The target is a bacterial 4-oxalocrotonate tautomerase-like domain-containing protein: MPLVNIKGVGGYLTPDQKKELISKVTEAVLAVEGEGLRDVTWVIVEDVAPGAWGVGGRPVTDVDLRRLASR

The starting design is a 90-residue minibinder: EDEADRLAAALDRADASSSRRTRRILRAVALAVASVLFRIFLRQNRREERRRVVEELAEDLRDAKEARKFLAMMGISIEVTMDPPPPDSS

Predicted starting complex, target first:
């Protein structure tokens, strides 16, 4: 059964965006696996507090995320 | 400096350890997530950044590695598990 975990740092996604993300991701999975898996396709979207997200063993902050997004 | 290269390397290692089926699903999921992020950029950004994102989505996201790299730049991590069915449905 497909299980998709989507983690975004720092409350990046609004509730409306999370709802759309679940819908879009579910459809993307079914496009690969087939419509028969719709009722067993799970999509989890969660916010990860900046201090709870590590890259290379280092916690990522809001400042770090803005740098990554803007380059 | 471009942190995208460092993130791409990390994503490449994760992708290499995944099954082919999982990679196809990761690609499809990454495209879906990027589509949603496009809407976010539309709200904050105008035509120039929007156009760049759209072009990158159309061209670079054909490859799962490029899609995951783009999402990592946006602070988004995606994990796909094709494990046994969850106990919930029934």

In the starting complex, the binder's second helix lies along the target helix bearing Q17, E20, L21, K24, V25, A28, V32 and E33, and also reaches target V4 and Y12. The binder's strand and flanking loops form backbone hydrogen bonds with target M1, L3, N5, K7 and V9. All structures and binding effects here, however believable, are computed rather than measured.

Each round mutates the binder and compares it with the template, the best design so far.

## Round 1: R6F, I25F, P85E

What do R6F, I25F and P85E do together? Binder R6, in the first helix, has no lasting contact; I25, in the second, rests against target V32 and E33; loop residue P85 meets target M1.

The variant ranks worse and is dropped. Its placement on the target is uncertain. The ring at 25 may crowd the target helix, but any of the three could be responsible.

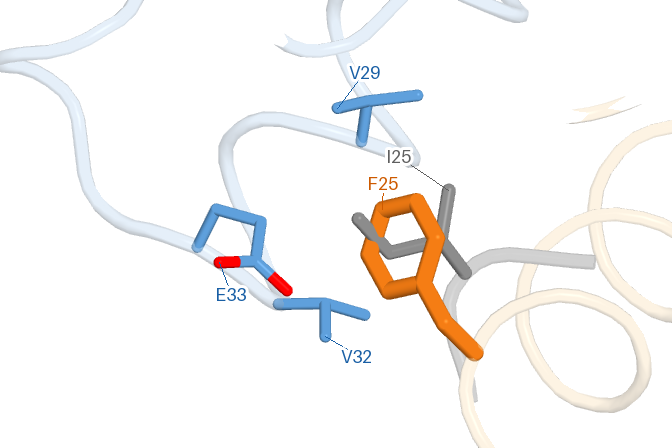
I25F beside target V29, V32 and E33, with the old side chain gray, the new one orange and the target's residues blue. Each close-up shows one of several predicted models, with close polar atoms joined by dashes; only those that persist from model to model count as bonds in the text.

## Round 2: R52Y

Does R52Y matter, when this arginine in the binder's third helix has no regular contact with the target?

It is predicted to improve binding and enters the template. Y52 also stays clear of the target, while binder D83 gains a hydrogen bond to the backbone of target M1. The contacts offer no direct explanation.

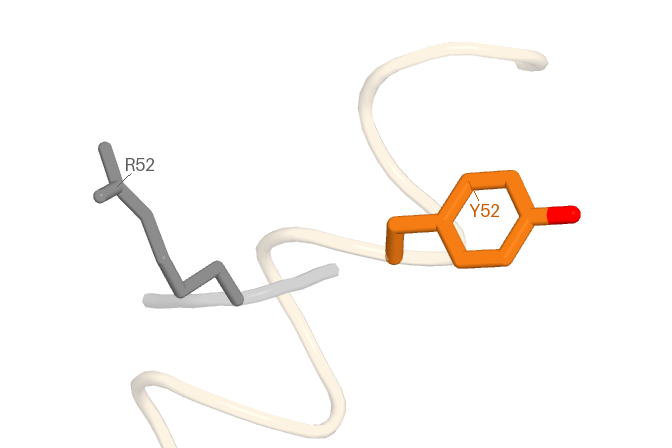
R52Y, with the old binder laid onto the new pose and no target residue near enough to draw.

## Round 3: V33I, I78W

How do the larger side chains of V33I and I78W fare? Binder V33, in the second helix, sits against target L21, and strand residue I78 only grazes target V4, N5 and I6.

The pair ranks worse, so the template stands. I33 keeps L21, and both new residues reach target I6. Despite the added contact, their combined bulk may overfill the space between helix and strand.

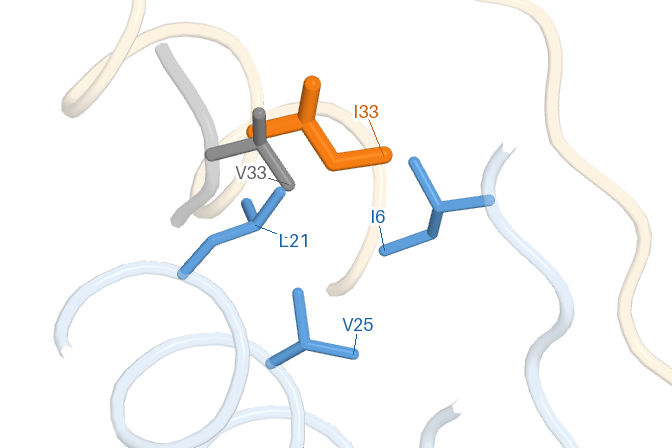
V33I with target I6, L21 and V25.

## Round 4: R39M, G75V, I78Y

What follows from R39M, G75V and I78Y? Binder R39 forms a salt bridge with target E20, though near the like charge of K24. Loop residue G75 bonds to the backbone of target V9, and I78 lightly meets the target strand.

This design ranks far worse and is discarded. No reliable complex emerges. Methionine cannot form the salt bridge, valine may resist a backbone shape open to glycine, and tyrosine adds bulk; their effects cannot be separated.

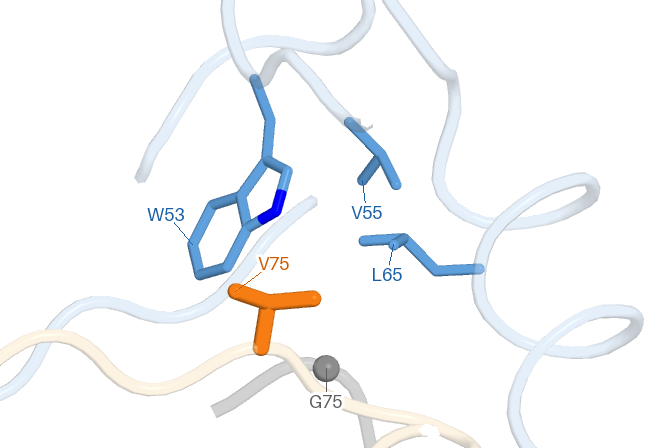
G75V, laid onto the earlier design's pose, with target W53, V55 and L65.

## Round 5: V29Y, V36Y

What happens with V29Y and V36Y in the second helix? Binder V29 contacts target V4 and V25, while V36 nestles among target E20, L21 and K24.

Binding is predicted to be greatly impaired, and neither mutation is kept. The binder has no dependable position on the target. Both valines face into the interface, where one or both tyrosines probably lack room.

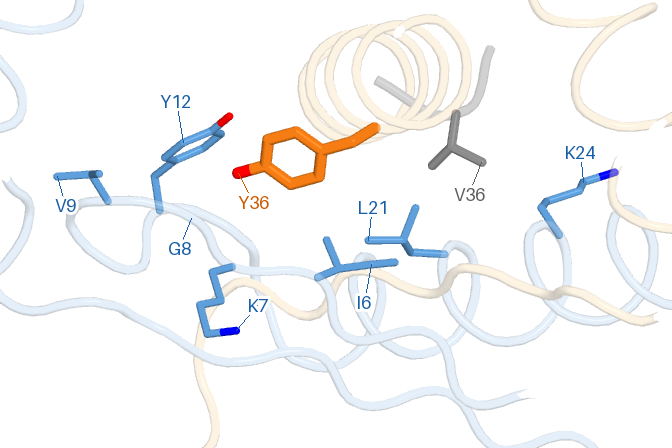
V36Y, laid onto the earlier design's pose, with target I6, K7, G8, V9, Y12, L21 and K24.

## Round 6: V33A, S77L

What comes of V33A with S77L? Binder V33 touches target L21, and strand residue S77 bonds to the backbone of target K7 while lying against W53.

The pair ranks better, and both join the template. A33 only brushes target L21 and V25; L77 retains both of serine's contacts. Leucine plausibly covers the tryptophan ring more fully, and alanine may let the helix settle, but neither is tested alone.

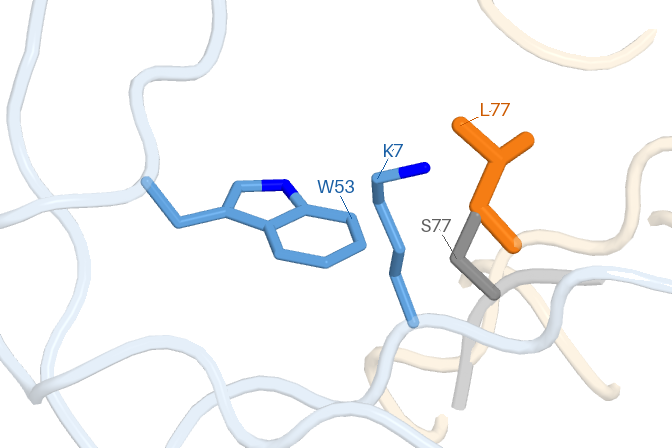
S77L with target K7 and W53.

## Round 7: E3Q, R21K, A32Y

How does the template respond to E3Q, R21K and A32Y? Binder E3, in the first helix, forms a salt bridge with target R58. In the second, R21 forms one with target E33, and A32 lies against target K24.

The result ranks far worse and is set aside. Its docking is uncertain. A tyrosine wedged between the helices is a likely culprit, though the altered salt bridges could contribute.

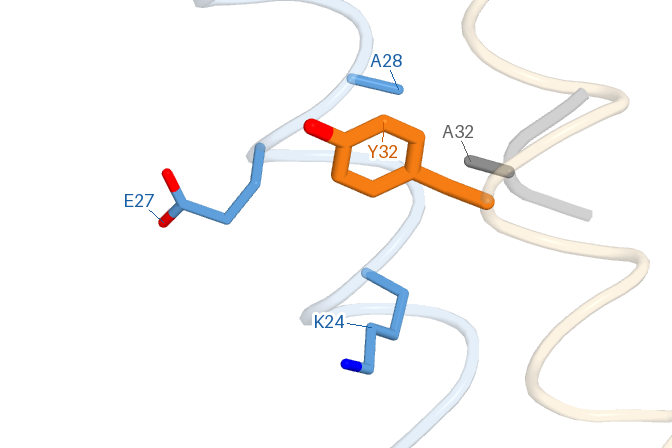
A32Y with target K24, E27 and A28.

## Round 8: E3L, E79T

What is the effect of E3L and E79T? Binder E3 pairs with target R58, and strand residue E79 has a salt bridge to target K7 and a backbone bond to N5.

The ranking is about the same, leaving the template unchanged. L3 of the binder meets target V55 and V60, and T79 keeps the backbone bond. The salt bridges may contribute little, or the new hydrophobic contact may offset their loss.

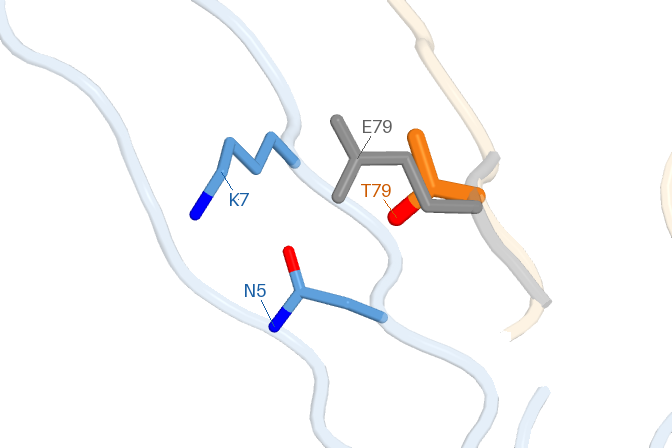
E79T with target N5 and K7.

## Round 9: E79N

What does E79N do alone, replacing the binder glutamate that links to target K7 and N5?

Predicted binding hardly changes, and the mutation is not kept. Like threonine, asparagine gives up the K7 salt bridge but preserves the N5 backbone bond. The strand pairing apparently does not need this charge.

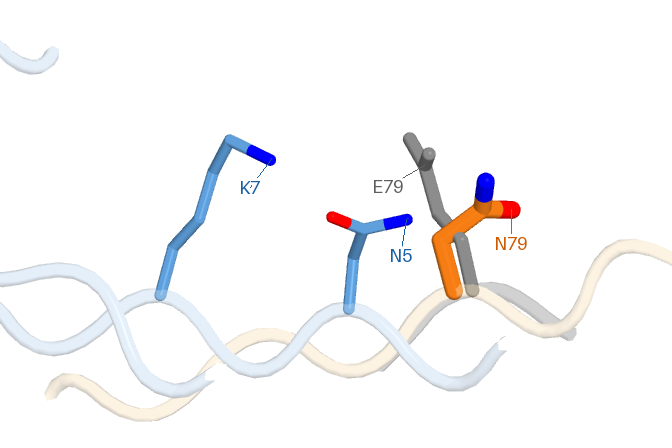
E79N with target N5 and K7.

## Round 10: S18M, R50G

Do S18M and R50G make a difference? Binder S18 sits in a loop with no persistent target contact, and R50, in the third helix, skims target S70.

The variant ranks level with the template, which stays. Neither new residue holds a contact, suggesting that these positions contribute little to the interface.

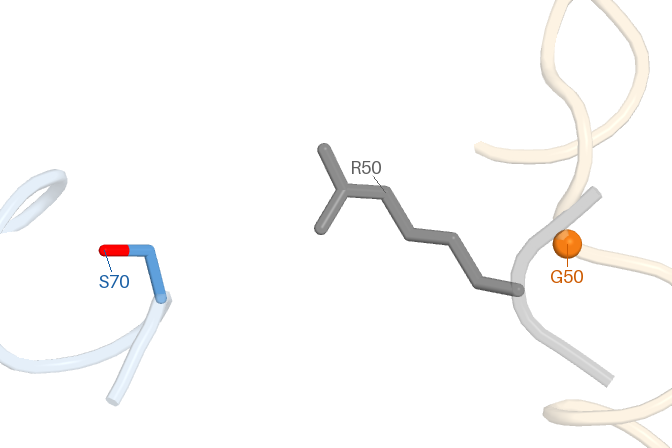
R50G with target S70.

## Round 11: L37K

How does L37K fare, where the binder's second helix places leucine against target Y12?

It is predicted to impair binding and is rejected. K37 only grazes target Y12, L13 and Q17, and binder M74 loses its backbone bond to Y12 and its contact with target A69. A charged amine probably suits this largely hydrophobic corner poorly.

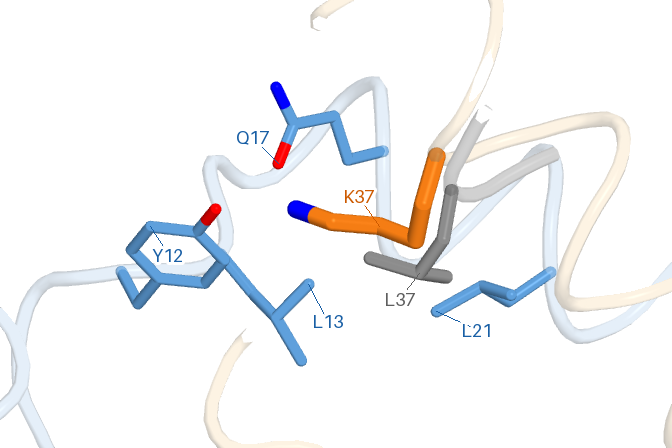
L37K with target Y12, L13, Q17 and L21.

## Round 12: E3A, I40D

What about E3A and I40D? Binder E3 has its salt bridge to target R58, and I40, late in the second helix, leans on target Q17.

The pair ranks about the same and is not adopted. Binder A3 meets target D64, D40 keeps only slight contact with Q17, and the links from binder L37 and M74 to target Y12 lapse. Position 40 may accept a charge because its partner is polar.

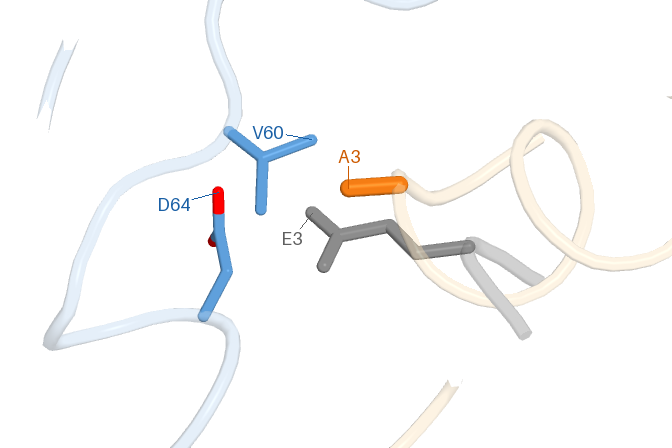
E3A, with the old binder laid onto the new pose, beside target V60 and D64.

## Round 13: I78M

What does I78M change at the binder strand position that brushes target V4, N5 and I6?

The ranking barely moves, so isoleucine stays. M78 reaches target I6 and V25, but binder V29 loses target V4, and E79 its salt bridge. Flexible methionine may fit where the aromatics of rounds 3 and 4 would not, although those came with other mutations.

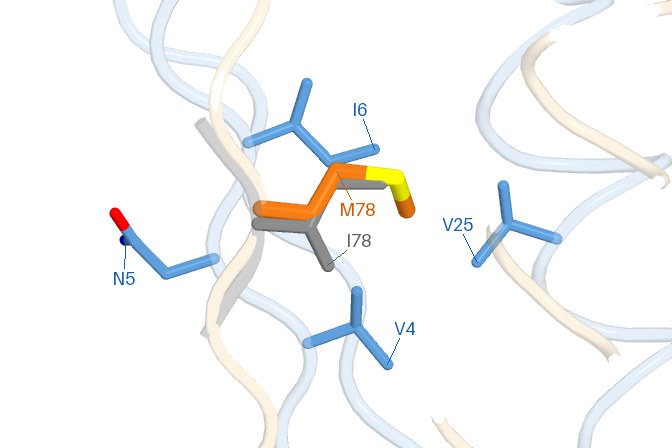
I78M with target V4, N5, I6 and V25.

## Round 14: A32D, L37I, D83L

How do A32D, L37I and D83L combine? Binder A32 touches target K24, L37 touches target Y12, and loop residue D83 hydrogen-bonds to the backbone of target M1.

Predicted binding is essentially unchanged, and none carries forward. D32 contacts target K24 and A28, perhaps tolerated because it is short and beside a positive charge. I37 only skims target Y12 and L13, hinting that lysine's problem was charge more than lost contact. L83 keeps the backbone pairing and meets target L3.

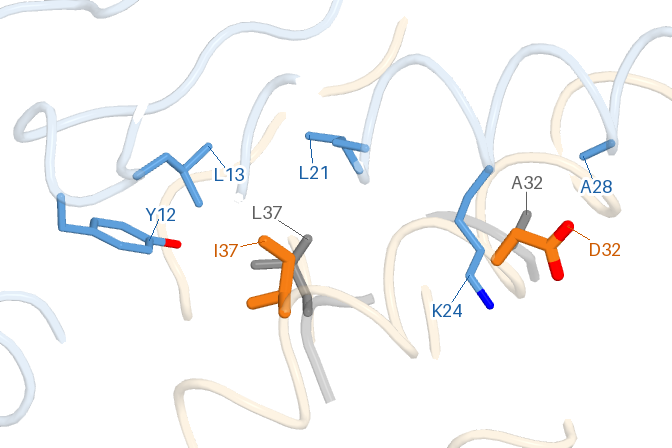
A32D and L37I with target Y12, L13, L21, K24 and A28.

## Round 15: R24A, T81D

Where do R24A and T81D lead? Binder R24, in the second helix, lies against target V32, and strand residue T81 bonds to the backbone of target L3.

This variant ranks on a par with the template and is left behind. A24 nearly loses V32, while D81 keeps the backbone bond, which needs no particular side chain.

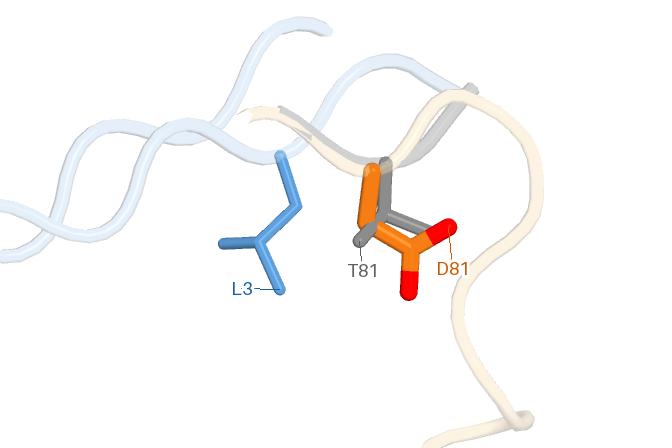
T81D with target L3.

## Round 16: V29A, Q44E, M73A

What results from V29A, Q44E and M73A? Binder V29 contacts target V4 and V25, and Q44, also in the second helix, has no stable partner. M73, in the fourth, grazes target L65, L68, A69 and R71.

The trio ranks better and becomes part of the template. E44 forms a salt bridge with target R66 and touches L65, A73 meets target L68, and A29 only brushes target V4, V25 and V29. The charge pair or a closer fit of the smaller residues could explain the gain, but no mutation is isolated.

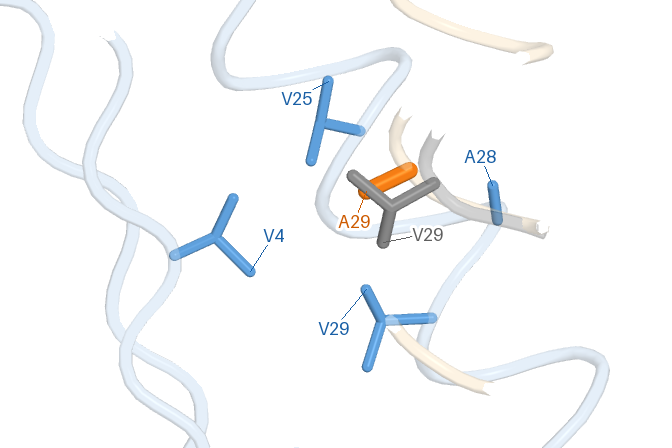
Binder V29A with target V4, V25, A28 and V29.

## Round 17: E1S, S90Q

Do E1S and S90Q count for anything at the binder's two ends, where neither residue holds on to the target?

Together they are predicted to improve binding, and both are kept. Neither gains a contact, and binder E44 and T81 lose their packing against target L65 and L3, respectively. The contacts leave this gain unexplained.

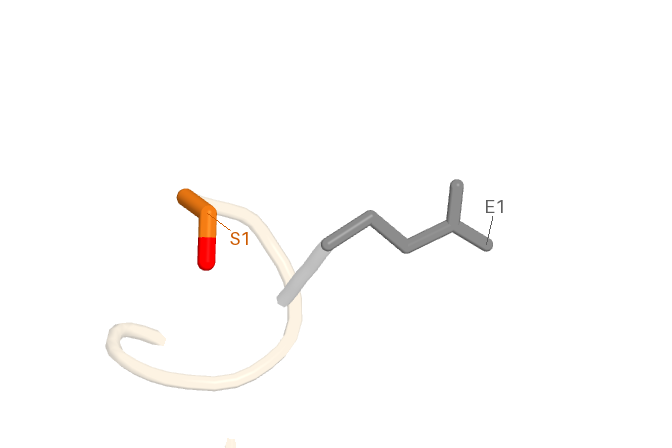
E1S, with the old binder laid onto the new pose and no target residue within drawing range.

## Round 18: A28E

How does A28E fare in the second helix, where the binder's alanine faces target A28 and V32?

It ranks about the same, so alanine remains. E28 keeps target V32 but loses target A28, and binder R24 loses a salt bridge to target E33. Small gains elsewhere, such as binder V53 against target A69, may compensate.

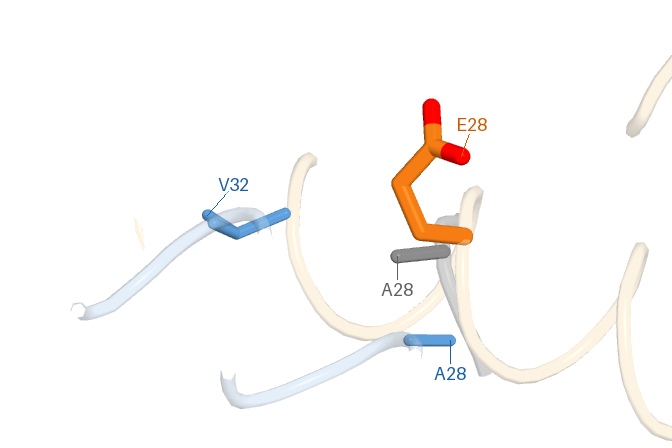
Binder A28E with target A28 and V32.

## What the target wants

The best design, from round 17, ranks far better than the start and has a confidently predicted interface: SDEADRLAAALDRADASSSRRTRRILRAAALAAASVLFRIFLRENRREERRYVVEELAEDLRDAKEARKFLAAMGILIEVTMDPPPPDSQ

It carries E1S, V29A, V33A, Q44E, R52Y, M73A, S77L and S90Q.

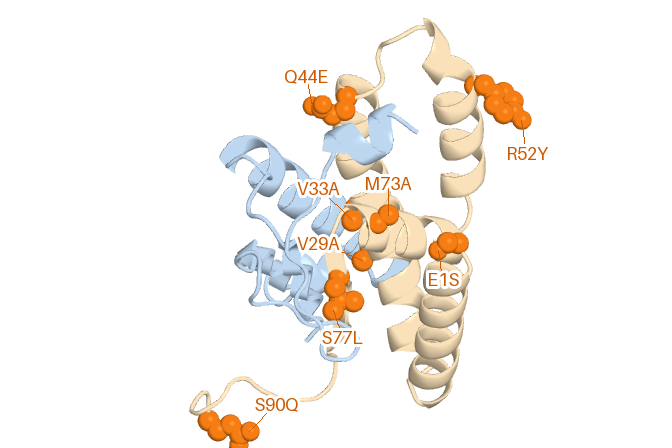
The final complex, with the target pale blue, the binder pale orange and side chains that differ from the start as orange spheres.

The predictions favor a binder helix with a compact face: alanine at 29 and 33, a short residue at 32, valine at 36 against target E20, L21 and K24, and a hydrophobic residue at 37 beside target Y12. Around that face, the best design keeps I25 against target V29 and E33, and has arginines 21 and 24 paired with target E33 and arginine 39 with target E20. Glutamate at 44 belongs to a favored combination, though its R66 salt bridge does not appear in the final interface.

They also favor an intact strand pairing, from binder G75 through 77, 79 and 81 to 82, along target V9, K7, N5, L3 and M1. Leucine suits 77, over target W53, isoleucine or methionine suits 78, and 79 and 81 accept other polar side chains.

Avoid lysine at 37, and be wary of valine at 75 and aromatic rings at 25, 29, 32, 36 and 78. Those ring and valine mutations appear only in combinations, so individual blame is uncertain, but every design carrying one ranks below its template.